Substitutions in a nanobody designed against Zooshikella PhnA

The target is the PhnA protein from Zooshikella, or possibly one domain of it: MAKGFQRDVLRKQQLENFTRELVRRYSAQCELCGARKTKLTVFEVPPVSTEINIEHCILLCETCLQQISHPKLRNIDHWRCLATAVWSEHLAAQVMAVMLTRYFAKEYDWAANLEDTLYLSPEADQWLSEIESFV

The starting nanobody, numbered sequentially along its chain, is: EVQLVESGGGLVQTGGSLRLSCTASGSNVRFIFMGWYRQVPGTQYELVAGINIKGKTAYEDSVKGRFTISRDNAKNTLYLQMNSLKPEDTGMYYCAGRSSRTRGLSWGQGTQVTVSS

Backbone model:
């Protein structure tokens, strides 16, 4: 009991420290839609491991978080931002954007067309394959 | 450093045509992807047309059959032929490219396209 509580507190503290560093690295904006001057929360890009890793974390605004978590709240026009995000300089953000693009490509032609232009690094391909294996 | 410079925008009547050009200046830069993005008032950027290093293209559904993207790798130039223009095509058009030397997309300054009724 006490050890589990301490690990939860430590994880939250480490994520908070990641927030400041990610803000410094990536210009204090949502790393998918580019929203600024809004609450930004650390999001762990799948697959989520037992150990936290800042290289797998991105900053997201509440809108992106809500739409990822609650399919009925989705506004597909919001996700047109993926056409920029799939080229992010931040590998974790790129991977998340590509994963979402592939998800929407099943139903939306614009996402399928975007997917056809992708030319990914070996590292991004490997990460995306790990997500697919985990499912 | 890579600089992208757009040209070819302007005012045109519905049904008219424009040809946008985008030239990359700087060292011998190879782009794995180039695209034309537009920003309309109150919206984020949307991809109008893109082309990757292998020549695969993508088009926004509303422009398919009317717009044609092409690139001249020898001149480091990207083109967008815009035919049968509609008022809905009005916006600021930006050239963008992803190269091995840059982090993320490099963006041009934009060129205004205005389609009147």
């Amino acid at each position: 009991m006490a050890k589990g509580f301490q690990r939860d507190v430590l994880r939250k503290q480490q994520l908070e420290n990641f927030t400041r560093e990610l803000v410094r690295r990536y210009s204090a904006q949502c790393e998918l839609c580019g929203a600024r001057k809004t609450k930004l929360t650390v999001f762990e890009v799948p697959p989520v491991s037992t150990e936290i890793n800042i290289e797998h974390c991105i900053l997201l605004c509440e809108t992106c978080l809500q739409q990822i978590s609650h399919p009925k709240l989705r506004n597909i026009d919001h996700w047109r931002c993926l056409a920029t995000a799939v080229w992010s300089e931040h590998l974790a953000a790129q991977v998340m954007a590509v994963m979402l693009t592939r998800y929407f490509a099943k139903e939306y032609d614009w996402a399928a067309n975007l997917e056809d232009t992708l030319y990914l690094s070996p590292e991004a391909d490997q990460w995306l394959s790990e997500i697919e294996s985990f499912v | 450093e890579v600089q992208l410079v757009e040209s070819g925008g302007g005012l045109v009547q519905t049904g008219g045509s424009l040809r946008l050009s985008c030239t990359a200046s700087g060292s011998n830069v190879r782009f794995i992807f180039m695209g034309w993005y537009r920003q309309v008032p109150g919206t984020q950027y949307e991809l109008v047309a893109g082309i990757n290093i292998k020549g695969k293209t993508a088009y926004e559904d509303s422009v398919k059959g009317r717009f044609t993207i092409s690139r001249d790798n020898a001149k480091n130039t990207l083109y967008l032929q815009m035919n049968s223009l509609k008022p809905e095509d009005t916006g600021m058009y930006y050239c963008a490219g992803r190269s091995s030397r840059t982090r993320g997309l490099s963006w041009g300054q934009g060129t205004q396209v205005t389609v009147s009724s």

All structures and binding effects described here are computed predictions, and experiments might show otherwise.

With I53→L/A58→T, both in CDR2, the predicted association of the binder with the target deteriorates sharply. I53 rests against target Y119, whereas L53 only grazes it. T58 keeps the contact with target N113 and adds T117. Binder I32, Y37 and L47 gain contacts, but the Y59 backbone loses its hydrogen bond to target N113, and L105 leaves target T84. Looser packing at position 53 may contribute, although the two substitutions cannot be separated.

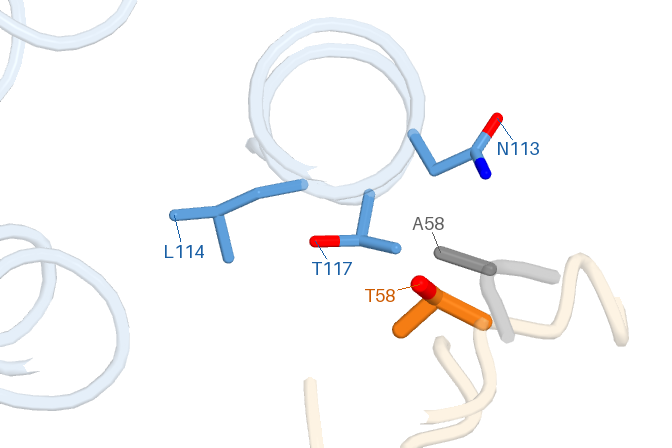
A58→T beside target N113, L114 and T117, with the old side chain in gray, the new one in orange and target residues in blue. Each close-up shows one of several predicted models, with close polar atoms joined by dashes; the text follows the consensus of the predictions, so the two can differ.

The binder with F33→Y/S99→A is predicted to be a weaker hit than the parent sequence, which is still the starting design. Either aromatic ring at CDR1 position 33 lies against target W87 and T117, and neither residue at CDR3 position 99 holds a steady contact. Binder I32 gains packing with target Y119, and R98 a hydrogen bond to the backbone of target W87, so the contacts do not explain the decline.

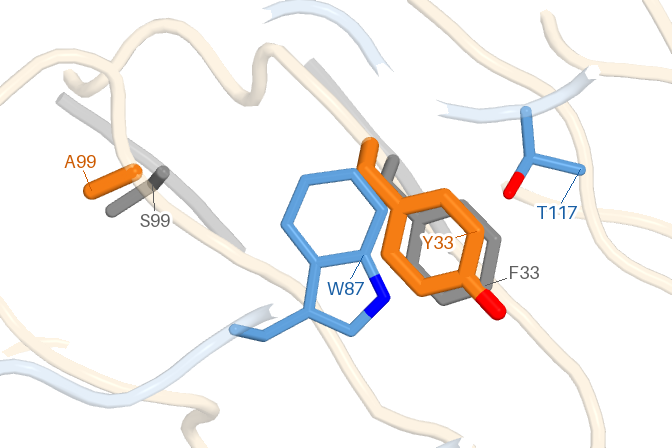
F33→Y/S99→A, shown with target W87 and T117.

K54→R/G104→D appears to impair modelled binding severely. In the parent sequence, K54 in CDR2 leans on target Y119, and G104 in CDR3 skims target W87, S88 and E89. The variant cannot be placed reliably, so its contacts are unknown. Aspartate may crowd a space that suits glycine while bringing a negative charge near target E89.

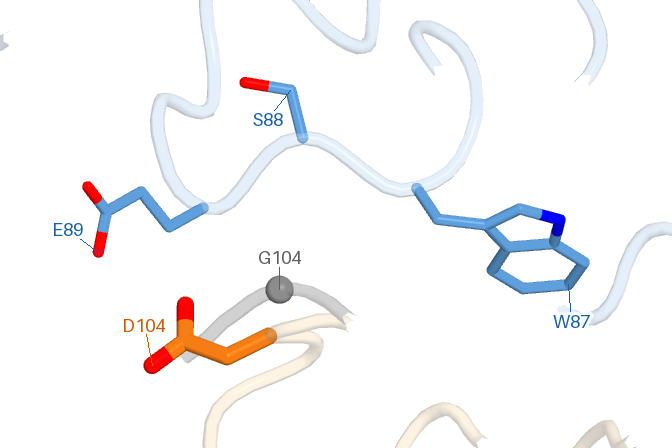
G104→D laid onto the parent pose, near target W87, S88 and E89.

With I32→L in CDR1, the predicted association seems to hold. Isoleucine brushes target W87 and Y119, while leucine settles against Y119, and binder D61 no longer lies near the like charge of target D109. These adjustments bring no clear advantage, and the parent sequence is kept.

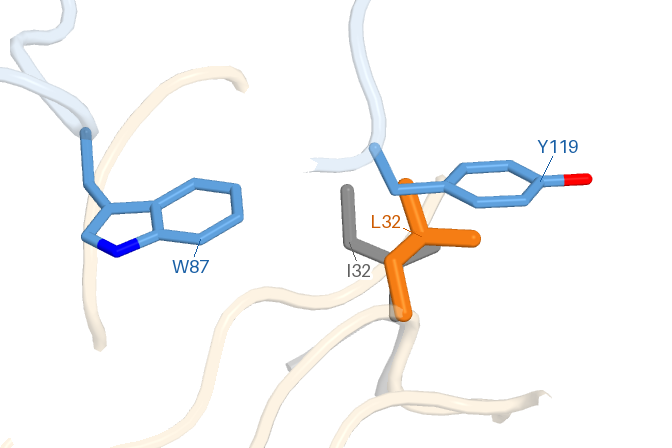
I32→L beside target W87 and Y119.

The binder with A58→F/L105→D is a far weaker predicted hit than the parent sequence. A58 originally meets target N113, and L105 in CDR3 covers target T84 and W87; the variant has no dependable binding geometry. Phenylalanine may be too large for its site, and aspartate would put a charge where leucine supplies a nonpolar surface. Either could account for the loss.

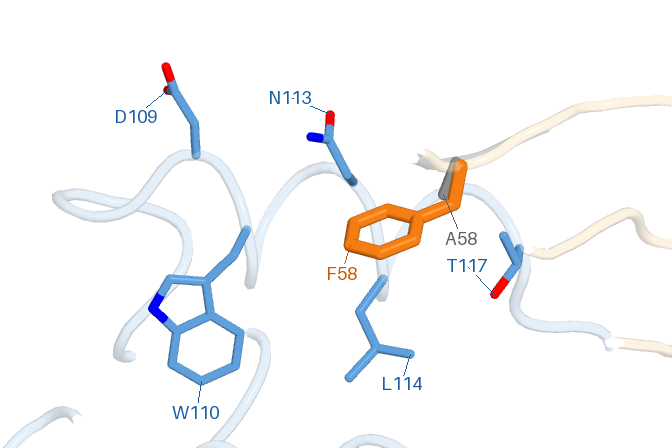
A58→F laid onto the parent pose, with target D109, W110, N113, L114 and T117.

F33→Y/I53→P appears to weaken computed binding greatly. Y33 retains the contacts with target W87 and T117, and P53 still meets target Y119. Binder L47 gains contact with target A83 and N52 bonds to the backbone of target D116, but the Y59 hydrogen bond to target N113 and the L105 contact with target T84 disappear. Proline restricts the backbone and may reshape CDR2 unfavorably, though its effect is not isolated.

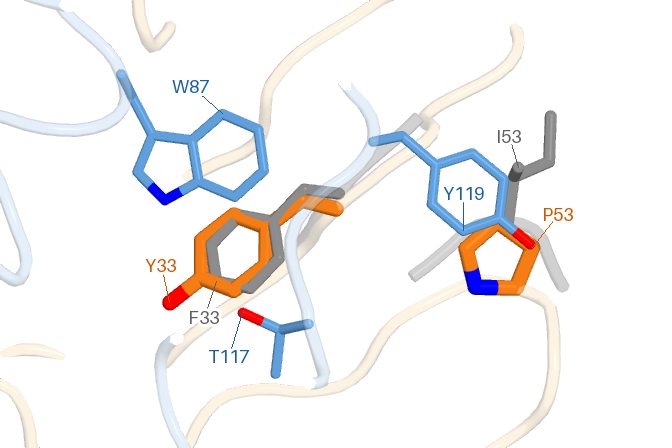
F33→Y/I53→P beside target W87, T117 and Y119.

With A58→V, the predicted association improves. Alanine reaches only target N113, whereas valine also engages L114 and T117. Framework L47 gains contact with target A83, and binder D61 is no longer close to target D109, although the Y59 hydrogen bond is lost. A compact hydrophobic branch probably fills this helical patch better. The earlier threonine is more polar and phenylalanine much larger, but both came with other substitutions. This variant becomes the parent sequence.

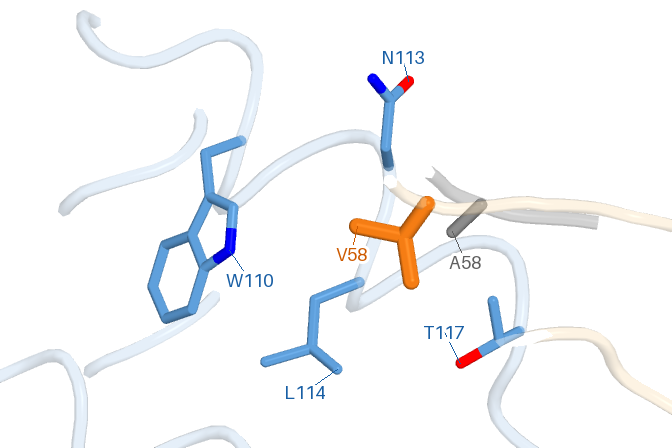
A58→V among target W110, N113, L114 and T117.

The binder with I32→L/T102→R is predicted to be a stronger hit than this new parent sequence. I32 here contacts target W87 and Y119, while L32 contacts only Y119. CDR3 position 102 has no lasting contact before or after, yet nearby G104 gains a backbone-to-backbone hydrogen bond with target W87. Since I32→L alone was neutral earlier, R102 may act through the loop's conformation, or leucine may behave differently alongside V58. Both substitutions are carried forward.

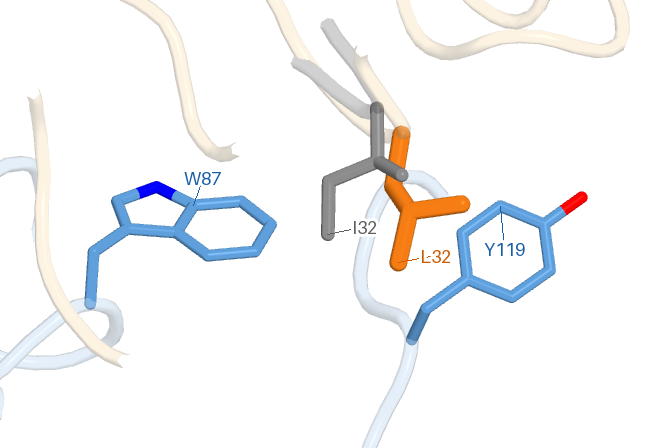
I32→L in the V58 background, beside target W87 and Y119.

F33→Y/R98→Q appears to improve predicted binding. Y33 preserves the packing against target W87 and T117, Q98 in CDR3 meets target W87 as arginine did, and binder V58 now also reaches target W110. Tyrosine appeared in two poorer variants, so the gain may reflect removal of the charge at position 98 or the changed background; the contacts do not settle this. Both substitutions enter the parent sequence.

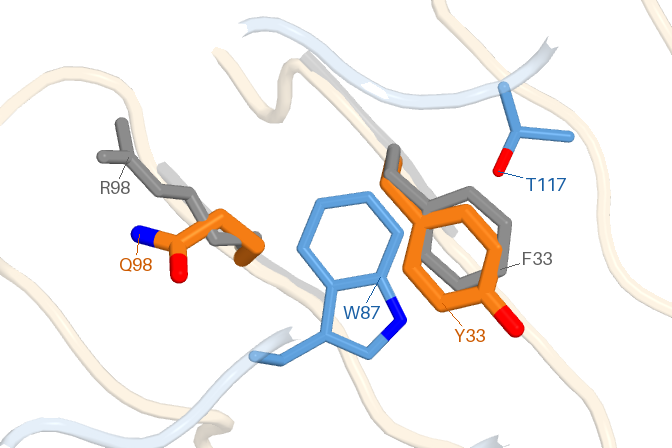
F33→Y/R98→Q beside target W87 and T117.

With L32→T/G104→T, the modelled association deteriorates markedly. T32 still meets target Y119. T104 touches target E89, but the backbone hydrogen bond to target W87 is gone. Binder R103 also loses target E89 and L91, and N52 its hydrogen bond to the backbone of target T117. A branched side chain at position 104 plausibly prevents the close backbone approach that glycine allows.

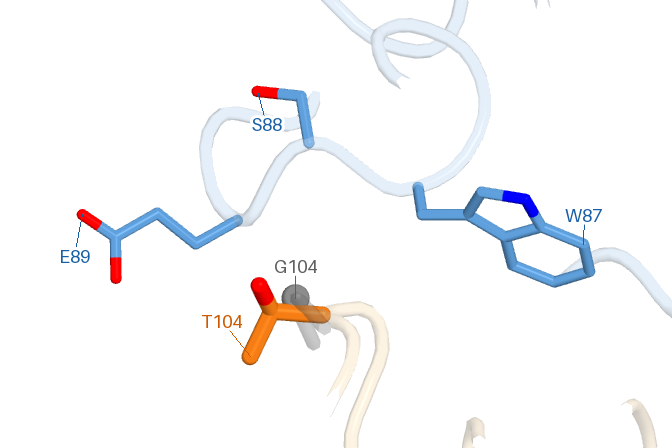
G104→T beside target W87, S88 and E89.

The binder with G104→H/L105→V is expected to be a much weaker hit than the parent sequence. The original pair supplies the backbone bond to target W87 and packing against target T84 and W87, and no reliable complex emerges for the variant. Histidine may obstruct the loop's approach, while the shorter valine may fall short of the surface that leucine covers.

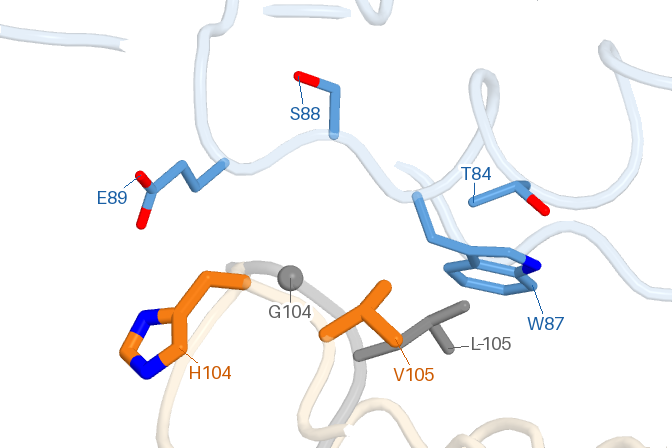
G104→H/L105→V with target T84, W87, S88 and E89.

Y59→E appears to have no appreciable effect on predicted binding. Tyrosine and glutamate at this CDR2 position both make only glancing contact with target W110, which probably explains why so large a chemical change is tolerated. The parent sequence retains Y59.

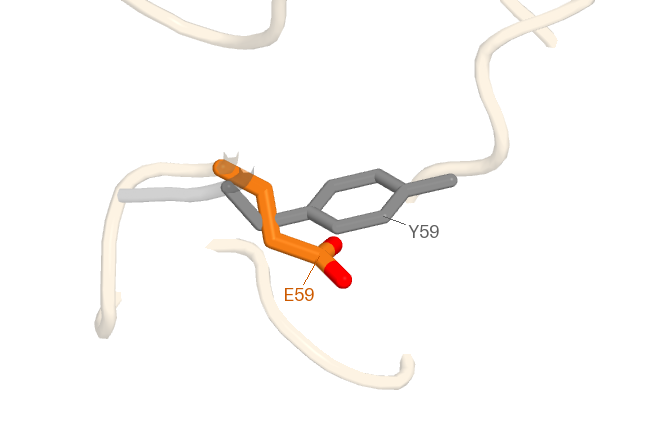
Y59→E, with no target residue near enough to be drawn.

With Y33→L/N52→D, the computed association worsens greatly. In the parent sequence, Y33 lies against target W87 and T117, while N52 in CDR2 contacts target T117 and Y119 and hydrogen-bonds to the T117 backbone. The variant's placement is uncertain. Leucine lacks the flat aromatic face, and aspartate cannot donate a hydrogen bond as the asparagine amide can, so either might disrupt this region.

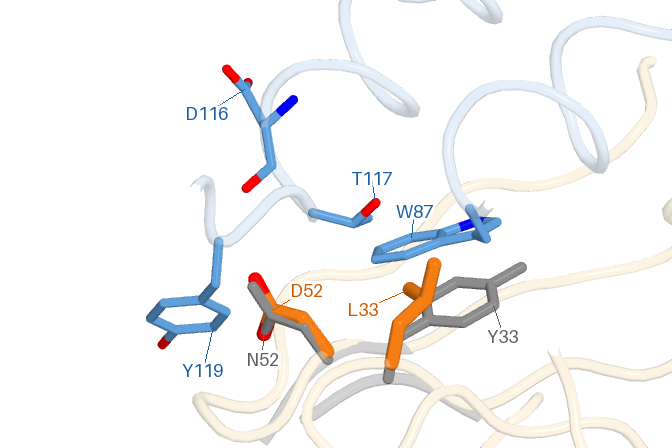
Y33→L/N52→D laid onto the parent pose, with target W87, D116, T117 and Y119.

The binder with G104→R/L105→F is a weaker predicted hit than the parent sequence. R104 loses the backbone bond and finds no steady partner, and F105 keeps target W87 but not T84. Binder Y37, N52 and R103 form new hydrogen bonds to target W87, D116 and Y119, respectively, while N52 loses its bond to target T117, K54 leaves target Y119 and R103 leaves target E89. This rearrangement seems to compensate only partly.

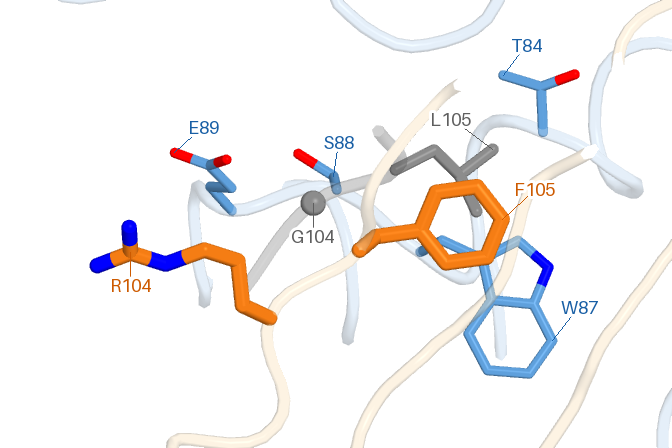
G104→R/L105→F with target T84, W87, S88 and E89.

Y59→L/Q98→P appears to impair predicted binding severely. Y59 is marginal to the parent interface, whereas Q98 rests on target W87; the variant adopts no trustworthy pose. Because position 59 tolerated glutamate, proline is the likelier cause, perhaps by distorting the base of CDR3.

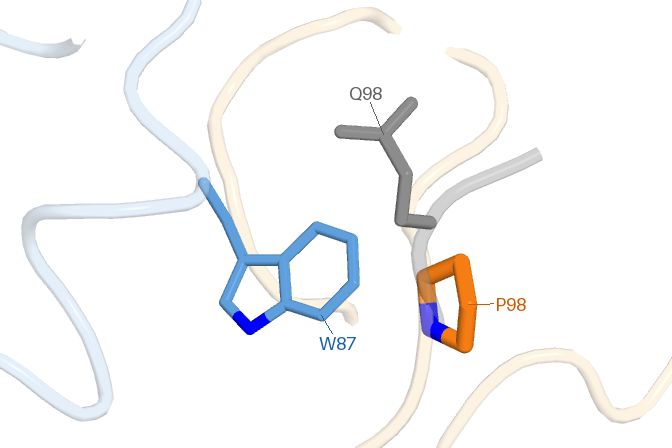
Q98→P beside target W87.

The best design overall carries I32→L/F33→Y/A58→V/R98→Q/T102→R. Its interface is modelled with confidence, and it is predicted to bind far better than the starting nanobody. Its sequence is: EVQLVESGGGLVQTGGSLRLSCTASGSNVRFLYMGWYRQVPGTQYELVAGINIKGKTVYEDSVKGRFTISRDNAKNTLYLQMNSLKPEDTGMYYCAGQSSRRRGLSWGQGTQVTVSS

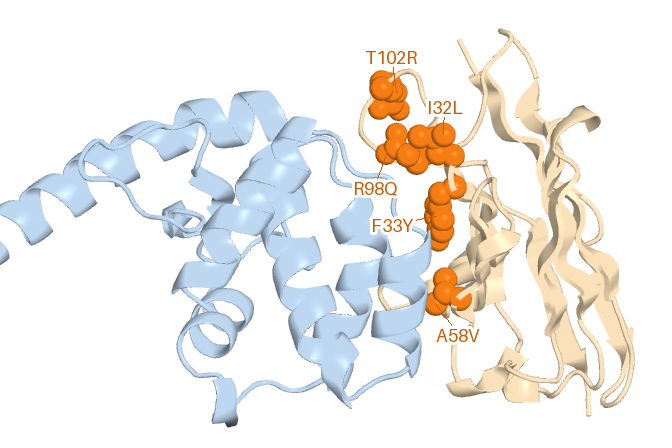
The final complex, with the target in pale blue, the binder in pale orange and side chains that differ from the start as orange spheres.

The predictions favor a binder that surrounds target W87 with an aromatic ring at position 33, glutamine at 98 and leucine at 105, while glycine at 104 allows a backbone hydrogen bond. On the target patch formed by W110, N113, L114 and T117, they favor a compact hydrophobic residue at binder position 58, where valine gives the only gain traced to a single substitution. Binder L32, I53 and K54 offer aliphatic surfaces to target Y119, and N52 supplies a neutral polar partner for the target T117 backbone. Around these contacts, framework Y37 and L47 meet target A83, binder D61 forms a salt bridge with target R80, and binder R103 reaches target E89, L91 and Q94.

The predictions disfavor variants that replace G104 or L105, put proline at 53 or 98, or remove the aromatic ring at 33 together with the amide at 52. Each of these cautions rests on paired substitutions, as does the support for L32, Y33, Q98 and R102, so their individual contributions remain inferences.